The target was a toxin-antitoxin system HicB family antitoxin from Lactobacillaceae.

Target sequence: MVEKKSGNIALRIDPELHEKITRLAAADQRSVNSYITKVLEKNVENSSFEDRQFVGTTVPGRKINDKNGLVDVSGIYYRYLIEDNQKVDKTANYVILEASGNVLTLRKIEETN

Starting antibody Fv, numbered sequentially along each chain: VH: EVQLLESGGGLVQPGGSLRLSCAASGFTFSNYGMSWVRQAPGKGLEWVSAISSGGDRIYYADSVKGRFTISRDNSKNTLYLQMNSLRAEDTAVYYCAKNRAILDYWGQGTLVTVSS VL: DIQMTQSPSSLSASVGDRVTITCRASQSINKKLNWYQQKPGKAPKLLIYAASLLESGVPSRFSGSGSGTDFTLTISSLQPEDFATYYCQQFYPNSALTFGQGTKVEIK

Predicted starting complex, target first:
Amino acid sequence: MVEKKSGNIALRIDPELHEKITRLAAADQRSVNSYITKVLEKNVENSSFEDRQFVGTTVPGRKINDKNGLVDVSGIYYRYLIEDNQKVDKTANYVILEASGNVLTLRKIEETN
Amino acid sequence: EVQLLESGGGLVQPGGSLRLSCAASGFTFSNYGMSWVRQAPGKGLEWVSAISSGGDRIYYADSVKGRFTISRDNSKNTLYLQMNSLRAEDTAVYYCAKNRAILDYWGQGTLVTVSS
Amino acid sequence: DIQMTQSPSSLSASVGDRVTITCRASQSINKKLNWYQQKPGKAPKLLIYAASLLESGVPSRFSGSGSGTDFTLTISSLQPEDFATYYCQQFYPNSALTFGQGTKVEIK
């Protein structure tokens, strides 16, 4: 019932991608297997911090679509939560407080005059 | 008003264990990630651990990996830090804080002393 | 880890003085930097986030600037309640959060 993973993975990829990986591995003085392992390790390690790439950046309120529940960040659409469930103000700017998966938590930036 | 109240600190011998709790109120706890930050007496701030809003993403500083376990119970609005195999260098005031990167609210802290 | 170095380690100033505290990161962190104030016996309080955004309820005499590796917290006119230690903190992706060592501000 409980099975120990062998560490062997069968992978099917597009032949063009396979050729690209082979060239990149050679340039990095690695076997293809070593190169793929390096890429996977980097992405697994970085996934725990990668969602902070957008944290602290500003999104205009006009990019928030409150009808479909999506926000446009540089042409990529994410789900969103507004801090404390406040309504979207399309004339305001928002800062990204947190990113988890494809969900961004947004805080309205208060105007100062 | 956001309030965070830590508890569970105290005196413990090296190798011992403690469990810290942080009771949250004044905001929708389940919508936010949370962090633990510590401060040794007379020293600066050191990030310890963070947990996502759903509890599915968990992060630790290298100094505590394998010894500390962060968890949360969203039904009780409570954040936890289980500290095992404690060392003298773990002596600090432990703060819980709202969010994982921009720590906009902090509790008052609870003192953990690890000494023979 | 990304090291954050604050300067100066401490300073004394008079009420009304302009105070400048700097923070340098060991690599570019863009604008992913926060500033906190900590008064003796109290928890830190967020002042500035994302290098230059003022936290709600923080007096406008506090401002932050910078991008990349060099960041500045400015208190335009020091008040008696500003006696505290100030910390910068980075949140750059793919790294643990780290704090500067702190700058203690004493009022003459």

All structures and changes in binding were computed from modelled interfaces, not measured.

## Step 1: H:p.Thr28Tyr and L:p.Ser95Tyr

The mutations replaced heavy-chain H:Thr28, which grazed target Asn85, and light-chain L:Ser95, whose backbone hydrogen-bonded to Arg52 (target residues carry no prefix). Applied together, they yielded a binder predicted to be about equivalent to the starting design, which was retained. H:Tyr28 rested against Asn85 and L:Tyr95 kept the backbone bond, so the larger rings apparently added little.

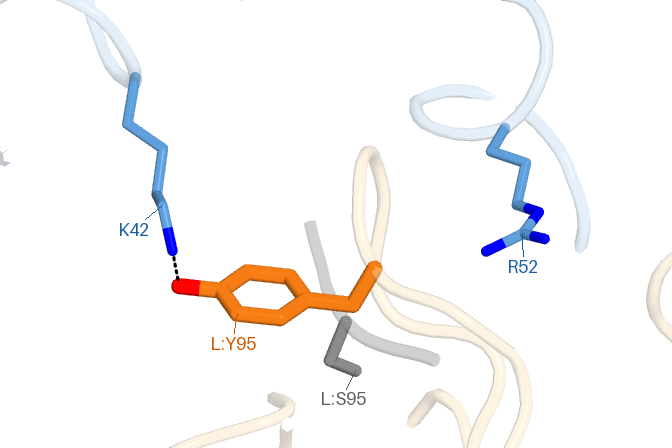
L:p.Ser95Tyr near Lys42 and Arg52, with the old side chain in gray, the new one in orange and target residues in blue. These views use one predicted model apiece and draw its polar contacts as dashes; the text follows the consensus of the predictions, so the two can differ.

## Step 2: H:p.Asn31Tyr

H:Asn31, in CDR-H1, lay against Leu81. Its mutation to tyrosine helped predicted binding and gave the best design so far. H:Tyr31 contacted Leu81 and Asn85, hydrogen-bonded to Asn85, and bonded through its backbone to Thr105. Hydrogen bonds also appeared from H:Tyr32 to Glu83 and from the H:Ser53 backbone to Glu98. Tyrosine probably suited this mixed patch by offering both a nonpolar ring and a polar tip.

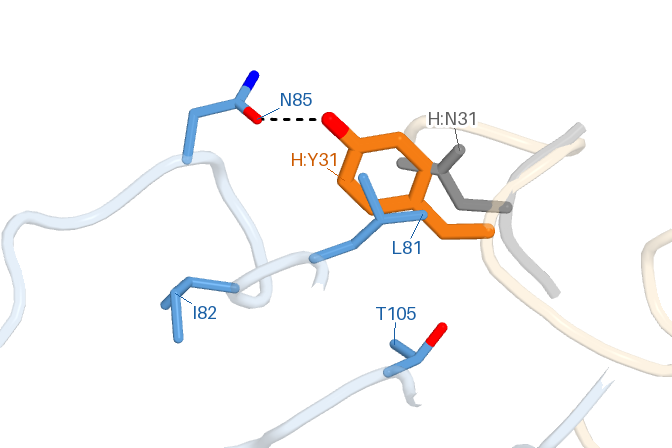
H:p.Asn31Tyr with Leu81, Ile82, Asn85 and Thr105, the old binder overlaid on the new pose.

## Step 3: H:p.Arg100Gly and L:p.Glu55Tyr

H:Arg100, in CDR-H3, formed salt bridges with Asp51 and Glu98 and bonded to the Ala99 backbone, while L:Glu55, in CDR-L2, paired with Arg107. Predicted affinity after both mutations was essentially unaltered, and neither was kept. H:Gly100 only brushed Glu98, as L:Tyr55 did Arg107. These salt bridges may have contributed little net energy, or gains elsewhere, including an H:Gly33 backbone bond to Glu98, may have compensated.

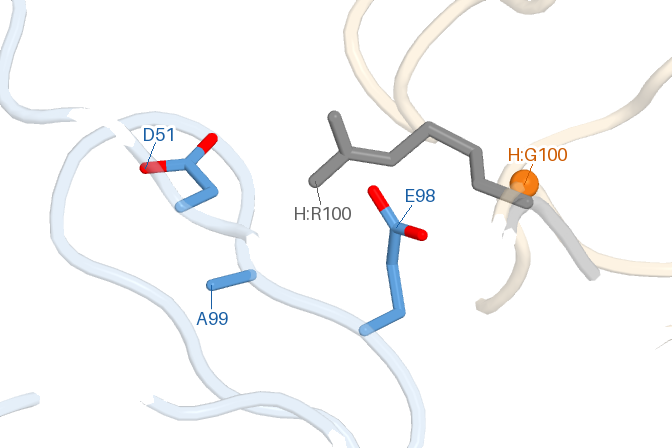
H:p.Arg100Gly beside Asp51, Glu98 and Ala99.

## Step 4: H:p.Tyr32Leu and H:p.Asn99Met

H:Tyr32, in CDR-H1, contacted Thr105 and hydrogen-bonded to Glu83; H:Asn99, in CDR-H3, scarcely reached Leu97. The mutations yielded a binder predicted to be looser than the best design so far and were dropped. Both new side chains met Leu97, and H:Leu32 still touched Thr105, but the Glu83 bond disappeared, as did an H:Gly54 backbone bond to Ser100. The added nonpolar contact perhaps failed to repay these losses, although neither mutation was tested alone.

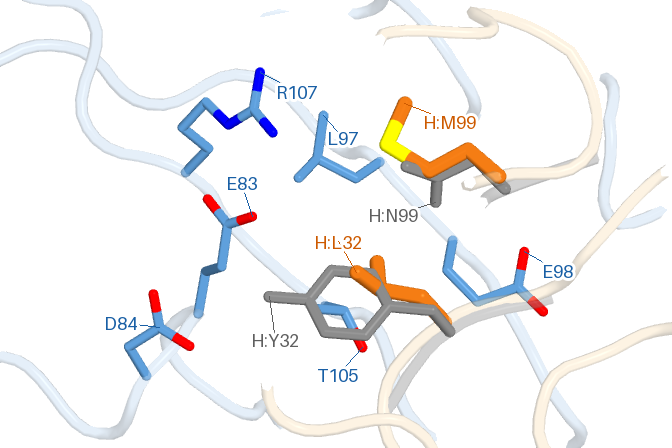
H:p.Tyr32Leu and H:p.Asn99Met among Glu83, Asp84, Leu97, Glu98, Thr105 and Arg107.

## Step 5: H:p.Asn99Gly and H:p.Ile102His

Both original CDR-H3 residues lightly touched Leu97, and H:Ile102 also skimmed Gly56. Binding was modelled for the paired mutations, which hurt it and were discarded. H:His102 settled against Leu97, H:Gly99 had no stable contact, and H:Tyr31 lost its packing against Asn85. Glycine may have loosened the loop, or histidine may have been too polar beside leucine.

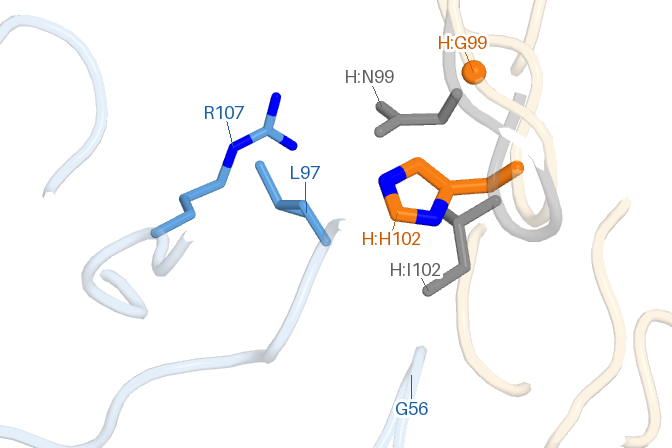
H:p.Asn99Gly and H:p.Ile102His near Gly56, Leu97 and Arg107.

## Step 6: H:p.Gly33Arg

H:Gly33, in CDR-H1, made marginal contact with Glu98. Predicted affinity with arginine was severely compromised, and glycine stayed. The complex could not be placed reliably, leaving no contacts to interpret. Although the nearby glutamate offered an opposite charge, there was plausibly too little room for a long side chain.

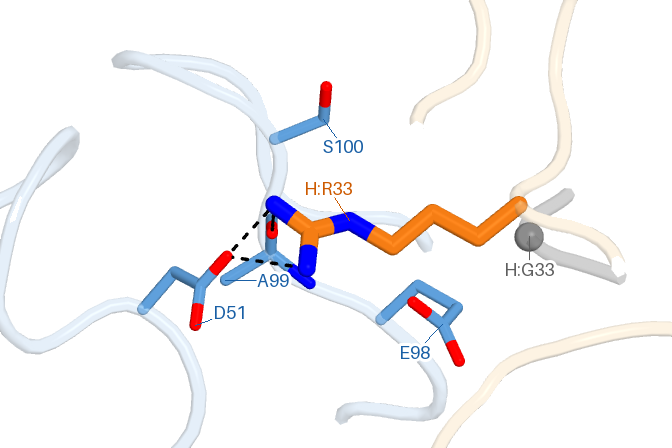
H:p.Gly33Arg with Asp51, Glu98, Ala99 and Ser100.

## Step 7: H:p.Gly33Leu and L:p.Pro93Glu

This step replaced the same glycine near Glu98 along with L:Pro93, which sat against Arg52 and Gln53 from CDR-L3. The pair yielded a looser predicted binder and was not retained. H:Leu33 pressed against Glu98, while L:Glu93 found no lasting partner. The backbone bonds from H:Tyr31 to Thr105 and from H:Ser53 to Glu98 were lost, which suggested crowding by leucine, though removing the proline could also have mattered.

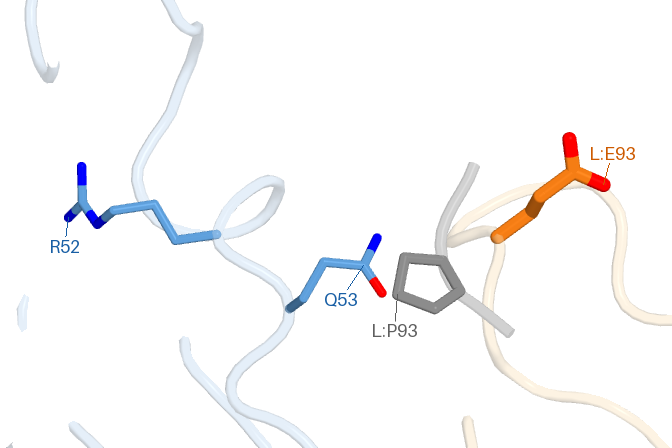
L:p.Pro93Glu beside Arg52 and Gln53.

## Step 8: H:p.Gly33Glu

H:Gly33, at the edge of Glu98, was next changed to glutamate. Binding was computed for this mutation, which hurt it greatly, and the best design so far stood. No dependable pose emerged. Repulsion from Glu98 was possible, but the similar result with arginine pointed to bulk, or the burial of either charge, as the shared problem.

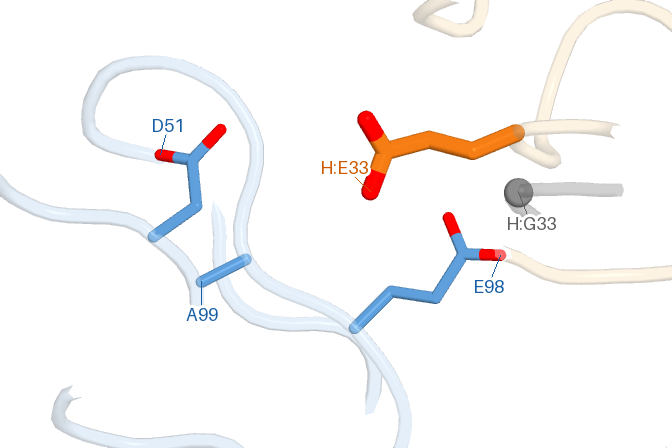
H:p.Gly33Glu near Asp51, Glu98 and Ala99.

## Step 9: H:p.Tyr31Phe and L:p.Tyr49Phe

Hydroxyl groups were removed from H:Tyr31, which hydrogen-bonded to Asn85, and framework residue L:Tyr49, which lay against Val95. Predicted affinity was compromised, so both tyrosines remained. The phenylalanines preserved the packing, and H:Phe31 kept the backbone bond to Thr105, but the hydrogen bond to Asn85 vanished. That loss was a likely cause, although the light-chain mutation could not be excluded.

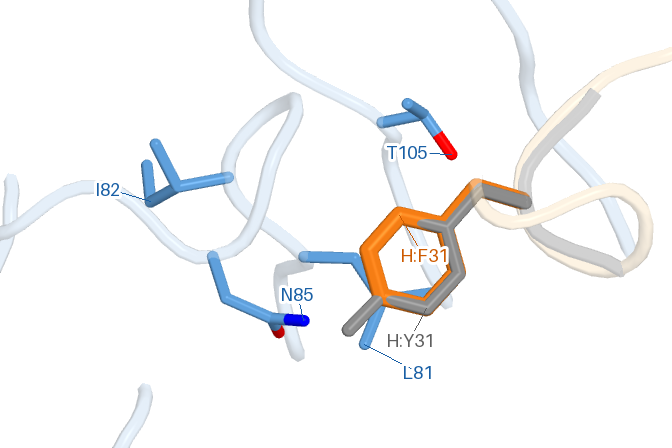
H:p.Tyr31Phe with Leu81, Ile82, Asn85 and Thr105.

## Step 10: H:p.Asp56Tyr

H:Asp56, in CDR-H2, hydrogen-bonded to Ser100. Tyrosine here yielded a binder predicted to roughly match the best design so far and was not adopted. H:Tyr56 made no persistent contact, and the H:Gly54 backbone bond to Ser100 was also lost. These bonds seemed dispensable, perhaps because water could replace them.

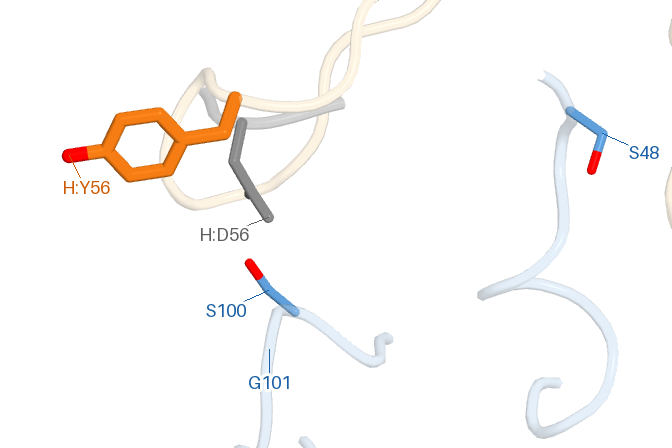
H:p.Asp56Tyr near Ser48, Ser100 and Gly101.

## Step 11: L:p.Pro93Tyr

L:Pro93, resting on Arg52 and Gln53, was now mutated alone. Tyrosine helped modelled binding, and the variant became the best design so far. L:Tyr93 only grazed Asp51 and Gln53, so its own contacts did not explain the gain. Elsewhere, L:Lys32 gained packing against Gln53 but lost its bond to the Val55 backbone, and H:Arg100 gained packing against Glu98 but lost its Asp51 salt bridge. Replacing the rigid proline with a large aromatic residue may have let the interface resettle.

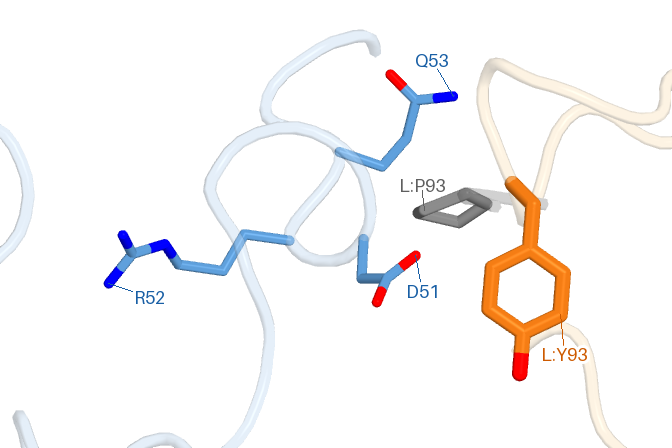
L:p.Pro93Tyr beside Asp51, Arg52 and Gln53.

## Step 12: L:p.Glu55Gln

This mutation neutralized L:Glu55, a salt-bridge partner of Arg107. Predicted affinity was about unaltered, and the best design so far did not change. L:Gln55 hydrogen-bonded to Arg107, and H:Arg100 regained its bridge to Asp51. As in step 3, a negative charge at this light-chain position appeared unnecessary.

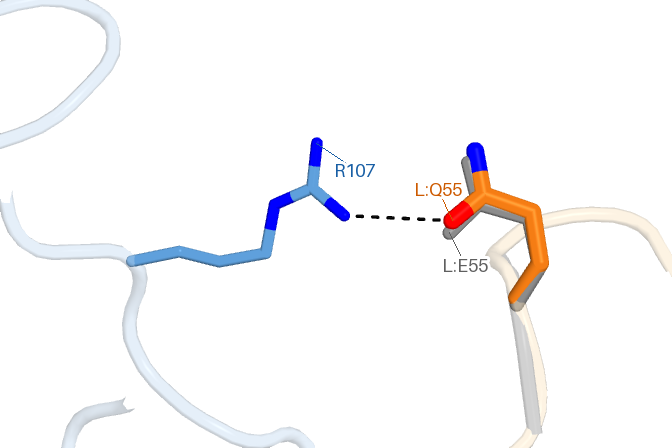
L:p.Glu55Gln with Arg107, the old binder overlaid on the new pose.

## Step 13: H:p.Asn99Gln and L:p.Glu55Gln

Glutamine replaced both H:Asn99, just within reach of Leu97, and L:Glu55, still paired with Arg107. Together the mutations yielded a binder predicted to be tighter, and both were carried forward. H:Gln99 packed against Leu97, while L:Gln55 only brushed Arg107. L:Ser95 gained a hydrogen bond to Asp51, and H:Lys98 lost its salt bridge with Glu83.

Because L:p.Glu55Gln alone had been neutral, the gain probably depended on H:p.Asn99Gln. Its extra methylene may have improved the reach to Leu97 while preserving a polar amide. Methionine had also reached Leu97 in step 4, but lacked the amide and came with the loss of H:Tyr32.

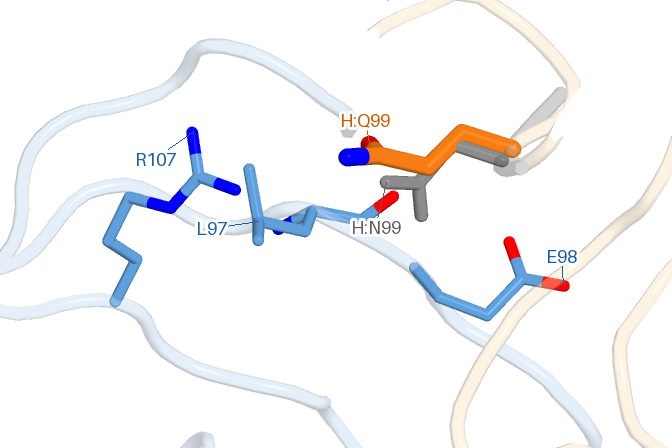
H:p.Asn99Gln near Leu97, Glu98 and Arg107.

## Step 14: H:p.Tyr31Gln and H:p.Arg100Pro

H:Tyr31 engaged Leu81, Asn85 and Thr105, while H:Arg100 paired with Glu98 and bonded to the Ala99 backbone. Predicted affinity for the double mutant was heavily compromised, and it was set aside. The pose shifted, H:Gln31 made only glancing contacts, and H:Pro100 touched Glu98 without arginine's polar bonds. Both the missing aromatic ring and proline's constraint on CDR-H3 could have contributed.

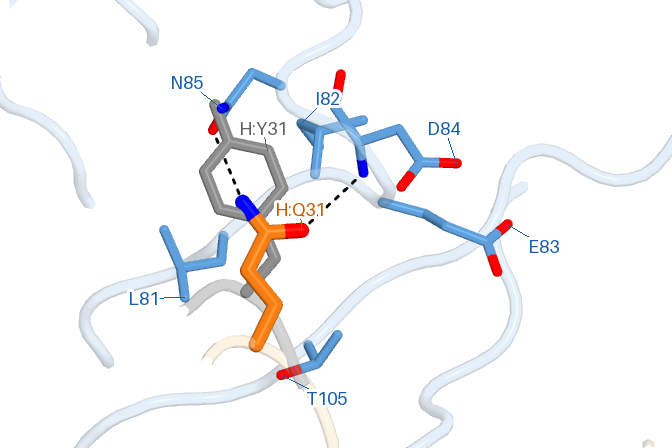
H:p.Tyr31Gln among Leu81, Ile82, Glu83, Asp84, Asn85 and Thr105.

## Step 15: H:p.Tyr31Asn

H:Tyr31, spanning Leu81, Asn85 and Thr105, was returned to the starting asparagine. The reversion yielded a far looser predicted binder, so tyrosine was kept. H:Asn31 held only the Leu81 contact, and farther away H:Ala101 lost its packing against Gln53 and Val55. This single mutation supported step 2 and suggested that the tyrosine also steadied other parts of the interface.

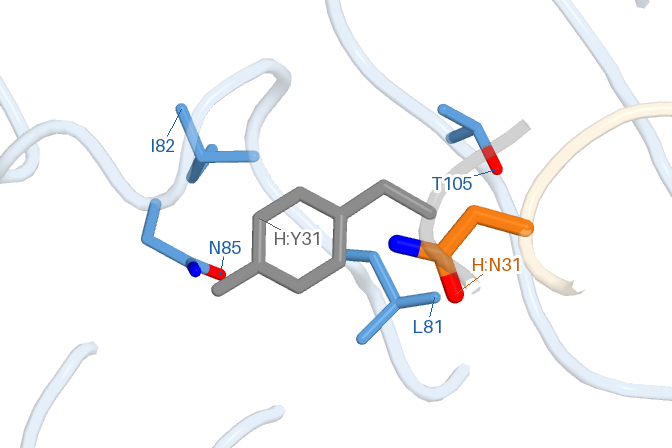
H:p.Tyr31Asn with Leu81, Ile82, Asn85 and Thr105.

## Final design and target preferences

The best design overall came from step 13 and carried H:p.Asn31Tyr, H:p.Asn99Gln, L:p.Glu55Gln and L:p.Pro93Tyr. It was predicted to bind far better than the start, with a confidently modelled interface.

Final sequence: VH: EVQLLESGGGLVQPGGSLRLSCAASGFTFSYYGMSWVRQAPGKGLEWVSAISSGGDRIYYADSVKGRFTISRDNSKNTLYLQMNSLRAEDTAVYYCAKQRAILDYWGQGTLVTVSS VL: DIQMTQSPSSLSASVGDRVTITCRASQSINKKLNWYQQKPGKAPKLLIYAASLLQSGVPSRFSGSGSGTDFTLTISSLQPEDFATYYCQQFYYNSALTFGQGTKVEIK

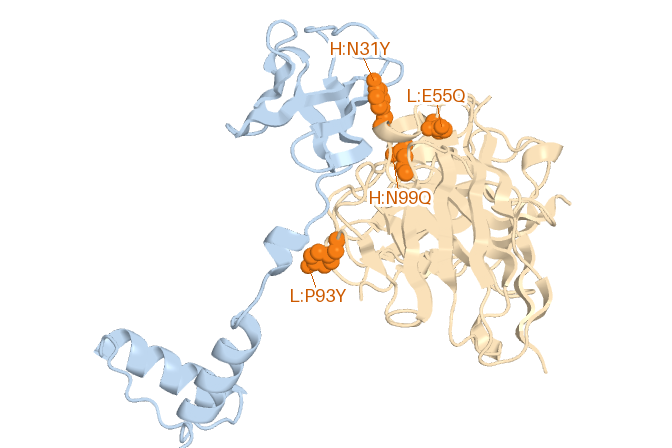
The final complex, with the target in pale blue, the binder in pale orange and side chains that differ from the start as orange spheres.

The predictions most clearly favored H:Tyr31, with a ring for Leu81 and a hydroxyl for Asn85. They also favored the longer amide of H:Gln99 against Leu97 and the aromatic L:Tyr93, which in the final model lay against Ser48, Asp51 and Arg52. Around these, H:Tyr32 bonded to Glu83, CDR-H2 and H:Arg100 engaged the stretch from Glu98 to Gly101, and H:Asp104 paired with Arg107. Nonpolar H:Ala101, H:Ile102 and L:Phe91 covered Val55, while CDR-L3 hydrogen-bonded along Asp51 to Gln53, although most of these supporting positions were never varied alone.

The charges of H:Asp56, H:Arg100 and L:Glu55 appeared replaceable. The predictions disfavored shrinking H:Tyr31 and, in paired mutations only, removing tyrosine hydroxyls or introducing H:Leu32, H:Met99, H:Gly99, H:Pro100, H:His102 or L:Glu93. They strongly favored keeping H:Gly33 beside Glu98, where a long side chain of either charge was best avoided.